# Minibinder design against E. coli restriction endonuclease subunit S

The target is restriction endonuclease subunit S from Escherichia coli.

Target sequence: MSWPMVSIESVAKVITGKTPPKADPNCFGGNIPFITPSELTDSDYLLKPETTLTEKGLATTKLIPKNSILVCCVGSLGKMAIADLPVATNQQINSVIFDDDKIYYRFGFYALKLLKNDLKKIAPSTT

Starting binder: NLNDSAELRGLLKEGEKNGKLDFKLVEELRNALPKTDFSPKETRFINFLIRVMQAALEAGDAEGAKAAFKEIQDAVKYFDAQR

Predicted complex (target, then binder):
């Protein structure tokens, strides 16, 4: 019997990012990194982002915890990185959050890299 | 469920002892898993780990296969402790 395709949401939490309203400048310029695909390194660190959020900006989206795997869901396949600090992301990134009690996050990162050609599209959380 | 995780644990213990992490062991783990009384959620989780082990072996990544094997051991131990 061949292996069934494994939905990543069956083993991890997946959060799709969201861009705060750009018309509200009070959402930007704080201390919370705002990650887009350009900051992904295929490694355990992120490039310094051009944009940050304030607490107000963060309230419009979700904070992604440290050690989550950030995955670009558009454009060139499979760019990903480990969030080395808590961040927010735009809508082009799905953040994969393994349960720390069950999967060590560096193994999760290895697993996603290894299996990315076999996985269906990494599904965003349903809204 | 008439079975428990004893066959699966036996395969894991043998694999750890002899260090022979190969496709035969992957297939044996795959065949033993449905015989357990683990929940569907627990079974999907262990299936995922076994698939990672298989993919690591296909890639020739012995250290990755060992890491996946250890994750399978840990998951089985954890789920058994919940019973």

All structures and binding outcomes here are computed predictions, and none has been tested by experiment.

## Helices 3 and 4 and their connecting loop

Trial 1 changes the binder's N to D at position 47 and A to I at position 55, which is predicted to be unfavorable for binding. In the starting design, helix 3 grazes target W3 with N47 and rests against target L114 with A55. The variant has no reliable pose, so crowding by the branched isoleucine is only a guess. The starting design remains the parent, the best design so far and the basis for the next trial.

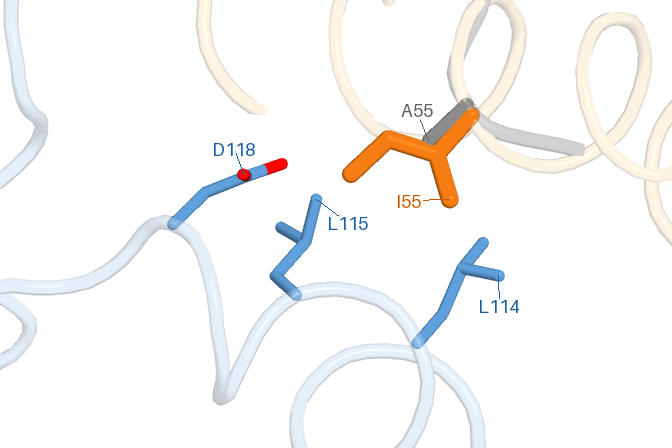
A to I at position 55 near target L114, L115 and D118, overlaid on the parent's pose, with the old side chain gray, the new one orange and target residues blue. Only one of the repeated predictions is pictured each time, with dashes for its possible hydrogen bonds; some don't hold up in repeat predictions, and the text doesn't count them.

Trial 2 changes E to K at position 58 and E to H at position 71, and predicted affinity goes up sharply. Position 58 on helix 3 has no lasting target contact in either form. Position 71 on helix 4 lies against target F107 in both, and a histidine ring may suit that aromatic neighbor better than a carboxylate does.

The pose also shifts: binder F45 leaves target V11, K102 and I103 for W3, and binder F48 picks up target A111 and L114. Neither change can be credited alone, and both carry into the new parent.

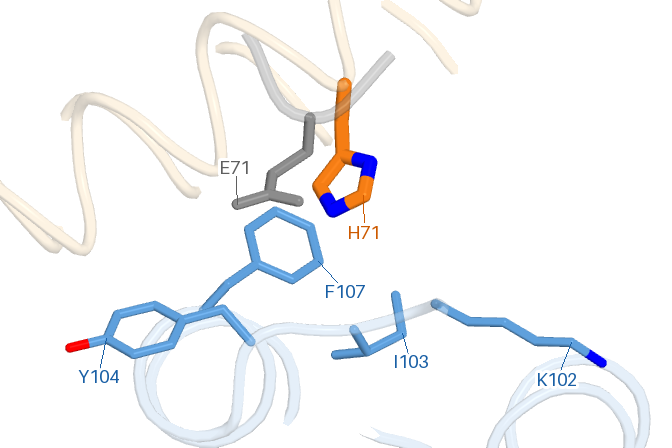
E to H at position 71, with target K102, I103, Y104 and F107.

Trial 3 changes N to K at position 31 and E to D at position 63. Binding-wise, the variant is predicted to be essentially unchanged. Position 31 on helix 2 stays off the interface, and the shorter acid at 63 on helix 4 still leans on target Y104, so that contact seems not to need glutamate's length. The parent is kept.

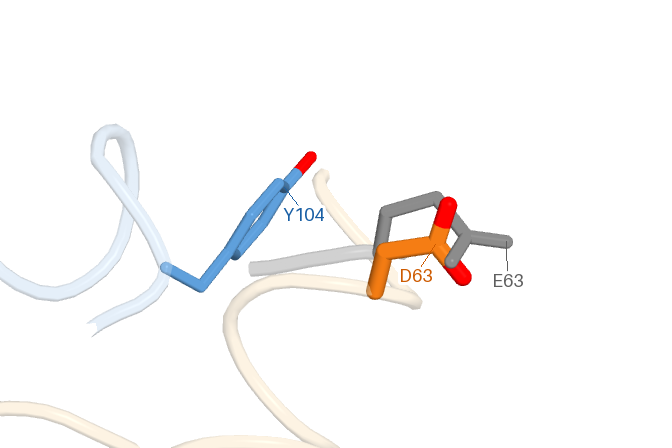
E to D at position 63, beside target Y104.

Trial 4 changes K to L at position 41 and A to Y at position 56; in silico, this looks like a major downgrade. Both sit on helix 3, where K41 has no regular target partner and A56 fits against target Y110. A tyrosine may be too large for that space, but the variant cannot be placed reliably enough to tell. The pair is dropped.

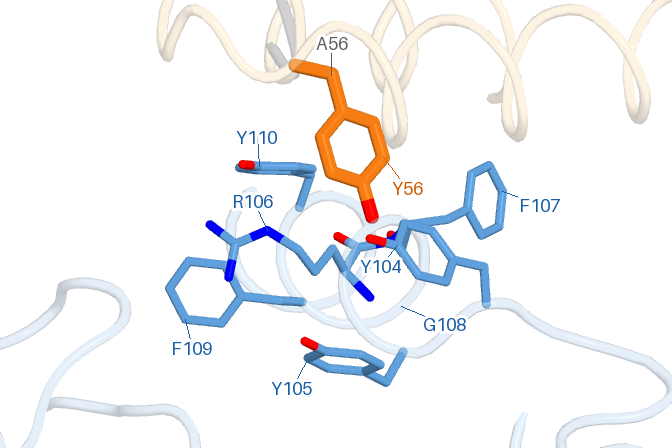
A to Y at position 56, overlaid on the parent's pose, with target Y104 through Y110.

Trial 5 changes D to N at position 61 and E to L at position 63, and predicted affinity decreases steeply from the parent's. D61, in the loop between helices 3 and 4, lies against target R106 and Y110, forming a salt bridge with the arginine and a hydrogen bond with the tyrosine. Asparagine lacks the charge for that bridge, which is a plausible cause. However, the glutamate touching target Y104 is replaced too, and no dependable pose emerges. Neither change is kept.

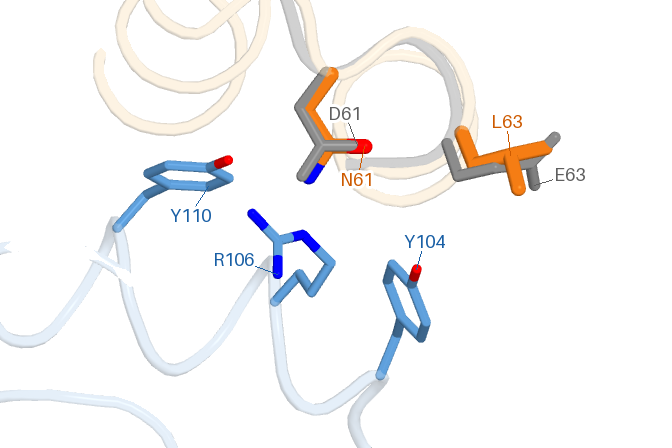
D to N at position 61 and E to L at position 63, overlaid on the parent's pose, with target Y104, R106 and Y110.

Trial 6 changes G to R at position 10 and G to A at position 64, which here raises predicted binding. Position 10 on helix 1 has no steady contact either way. On helix 4, G64 only brushes target Y104 and Y110, whereas A64 nestles against Y104, R106 and Y110, although binder A55 loses touch with Y110. The added methyl probably fills a small gap, and replacing either glycine may also steady its helix. This variant becomes the parent.

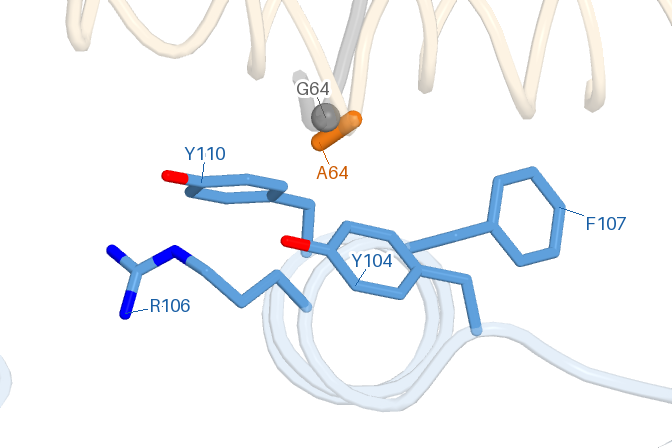
G to A at position 64, with target Y104, R106, F107 and Y110.

## The face toward target L114 and D118

Trial 7 changes R to F at position 51 and D to E at position 74, a pair modelled as unfavorable for binding. R51 on helix 3 forms a salt bridge with target D118, while the phenylalanine only skims target L114. On helix 4, E74 gains a hydrogen bond to target W3 that D74 lacks, and binder H71 also reaches W3. These gains apparently do not repay the lost charge pair, and the parent stays.

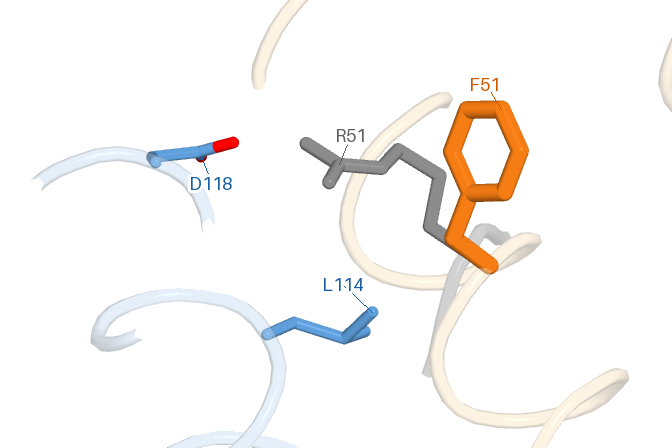
R to F at position 51, with target L114 and D118.

Trial 8 changes F to Y at position 48 and A to E at position 56, and predicted affinity goes far down. F48 on helix 3 covers a nonpolar patch made of target A111, L114 and L115, and A56 meets target Y110. Burying a hydroxyl at the first site or a larger, charged group at the second could be costly, though there is no trustworthy pose to check. Both changes are discarded.

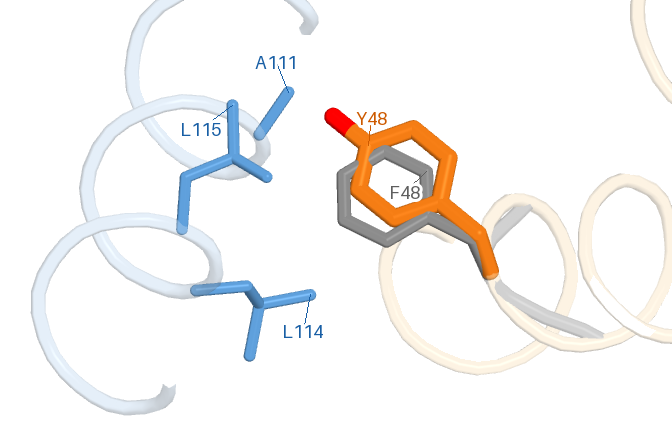
F to Y at position 48, overlaid on the parent's pose, with target A111, L114 and L115.

Trial 9 changes F to L at position 48 and D to E at position 61. Binding-wise, the variant is predicted to be impaired. Leucine keeps target L114 and L115 but no longer reaches A111. E61 retains the salt bridge to target R106 and still touches Y110, yet it loses the hydrogen bond and comes near the like charge of target D44.

Binder A67 gains target F107, while A56 slips off Y110 and A64 off Y104. Each conservative change seems to fit less exactly than the original, and the parent is retained.

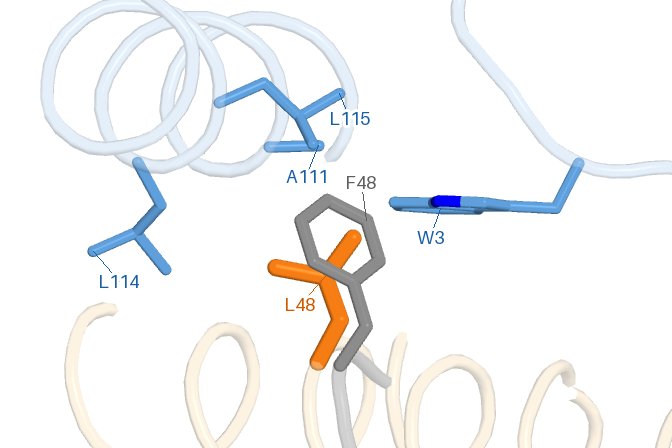
F to L at position 48, with target W3, A111, L114 and L115.

## Around target F107 and Y110

Trial 10 changes V to M at position 52 and H to N at position 71; checked in silico, it looks like a severe downgrade. V52 on helix 3 sits among target F107, A111 and L114, and H71 also touches F107. Methionine may overfill the valine's site, and asparagine offers no ring. The modelled placement is too uncertain to separate these ideas, and neither change goes forward.

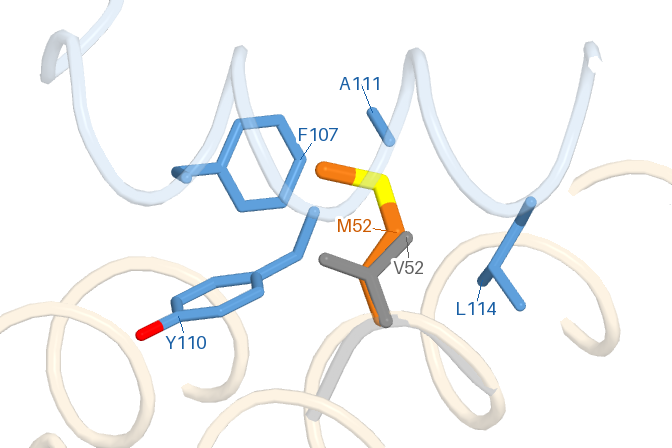
V to M at position 52, overlaid on the parent's pose, with target F107, Y110, A111 and L114.

Trial 11 changes A to L at position 56 and A to H at position 64, and expected affinity decreases greatly relative to the parent. Both alanines lie against target Y110, with A64 also meeting Y104 and R106. The variant binds in a different modelled pose, with L56 on target L115 and with H64 on L114 and hydrogen-bonded to D118. This suggests that the larger side chains cannot be accommodated in the original arrangement. The parent stands.

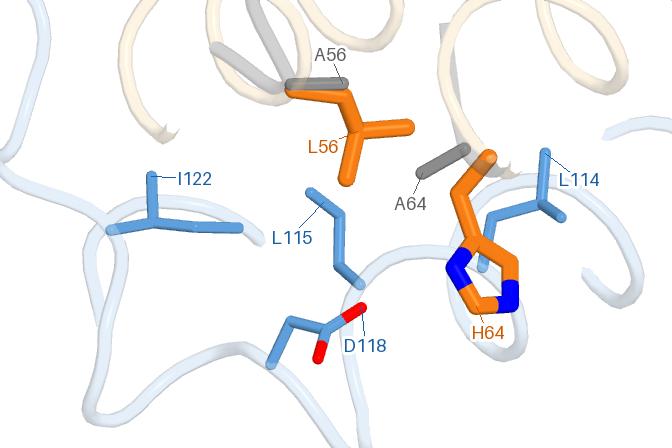
A to H at position 64 and A to L at position 56, with the parent overlaid on the new pose and target L114, L115, D118 and I122 drawn.

Trial 12 changes A to Y at position 64 and D to G at position 74, which lowers predicted binding by a wide margin. No convincing pose is found. The space that A64 occupies among target Y104, R106 and Y110 is probably too small for tyrosine. D74 has no stable target contact, but a glycine there could loosen helix 4. The variant is set aside.

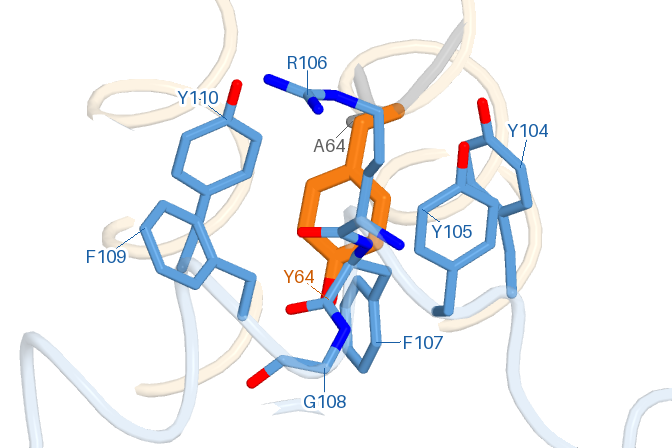
A to Y at position 64, overlaid on the parent's pose, with target Y104 through Y110.

Trial 13 changes A to M at position 64 and A to V at position 67, and the pair is computed to be strongly unfavorable for binding. These alanines sit about a turn apart on helix 4, and both touch target Y104. The variant's pose is unresolved, but as with histidine and tyrosine at 64, extra bulk may prevent a close approach. The parent keeps both alanines.

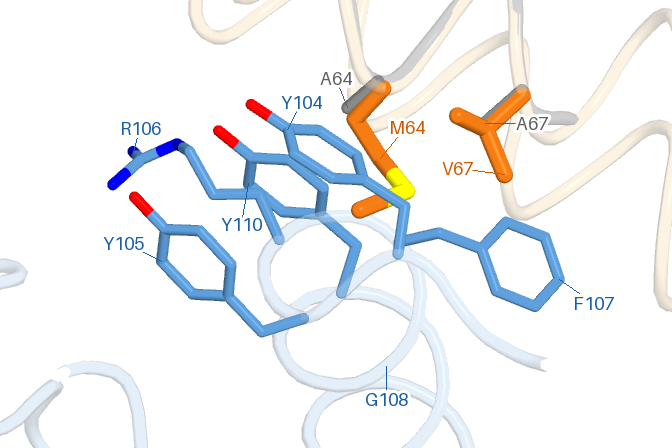
A to M at position 64 and A to V at position 67, overlaid on the parent's pose, with target Y104 through G108 and Y110.

Trial 14 changes V to I at position 52 and H to E at position 71, and predicted affinity goes down heavily. I52 touches target F107, A111 and L114 just as valine does, and E71 still meets F107. Binder A64 loses target Y104, but the contacts hardly explain so large a drop. Undoing the histidine from trial 2 fits a preference for a ring beside F107, though the larger isoleucine could also be responsible. Neither change is adopted.

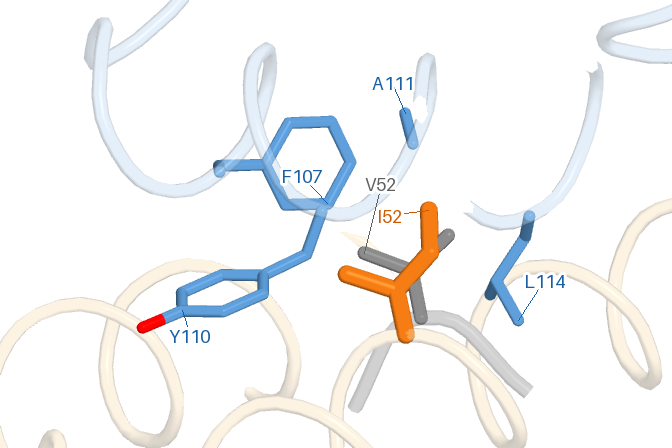
V to I at position 52, with target F107, Y110, A111 and L114.

## The target's N-terminal segment and the Y110 edge

Trial 15 changes A to S at position 56 and A to E at position 75. Binding-wise, the variant is predicted to be badly impaired. A56 contacts target Y110, and A75 on helix 4 contacts target W3. Both changes put polar groups where a methyl meets an aromatic ring, which may be the trouble, although no reliable pose is available. The parent is unchanged.

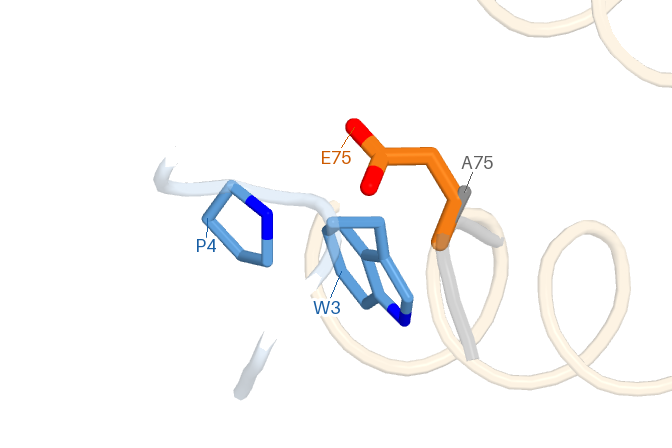
A to E at position 75, overlaid on the parent's pose, with target W3 and P4.

Trial 16 changes D to N at position 61 and Y to L at position 78, and in silico it looks like a large downgrade. In the parent, D61 holds target R106 and Y110, and Y78 on helix 4 lies on target W3. The variant adopts another pose, in which neither new residue keeps hold of the target. The result echoes trial 5 and points to the charge at 61, though asparagine is never tested alone. Both changes are left behind.

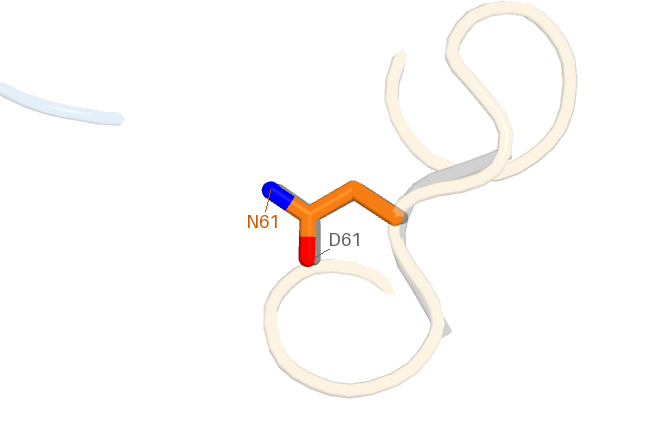
D to N at position 61, with the parent overlaid on the new pose and no target residue near enough to draw.

Trial 17 changes F to L at position 23 and F to K at position 45, and predicted affinity increases over the parent's. Position 23 on helix 2 makes no persistent target contact before or after. On helix 3, F45 touches target W3, whereas K45 lies against target M5, presumably through its hydrocarbon stem. Binder Y78 and F79 also gain M5, and A55 regains target Y110. Better seating of the target's N-terminal segment may explain the gain, but the two changes are not separated. Both are kept.

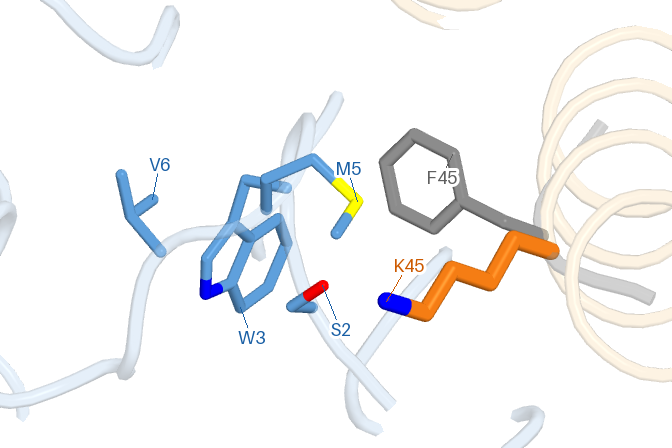
F to K at position 45, with target S2, W3, M5 and V6.

## What the target wants from a binder

The trial 17 variant is the best design overall, with a confidently modelled interface and far better predicted binding than the start. It carries the changes from trials 2, 6 and 17: R10, L23, K45, K58, A64 and H71.

Final binder: NLNDSAELRRLLKEGEKNGKLDLKLVEELRNALPKTDFSPKETRKINFLIRVMQAALKAGDAEAAKAAFKHIQDAVKYFDAQR

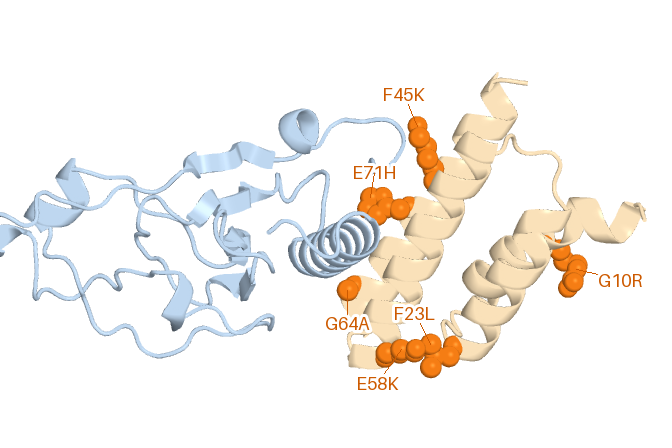
The final complex, with the target pale blue, the binder pale orange and the side chains that differ from the start shown as orange spheres.

Because the changes come in pairs, preferences at single positions are inferences. The predictions favor a close-fitting nonpolar center on helix 3, with binder F48 on target A111, L114 and L115, and V52 among F107, A111 and L114. Binder L49, A68 and H71 also surround target F107, and histidine is the favored residue among those tried at 71.

Around target Y104 and Y110, the predictions favor small side chains: alanine at binder positions 55, 56, 64 and 67. Position 64 appears to have room for a methyl and little more, while 63 accepts either acid.

Charge pairs flank this center. Binder R51 meets target D118, and binder D61 meets target R106 while hydrogen-bonding to Y110, so the predictions favor keeping both the charges and aspartate's short reach. At the target's N-terminus, binder K45, Y78 and F79 gather on M5, and position 45 need not be aromatic.

The changes to avoid, by these predictions, are added bulk at 52, 55, 56, 64 or 67, polar replacements at 56 or 75, a hydroxyl or a smaller side chain at 48, and loss of the charge at 51 or 61.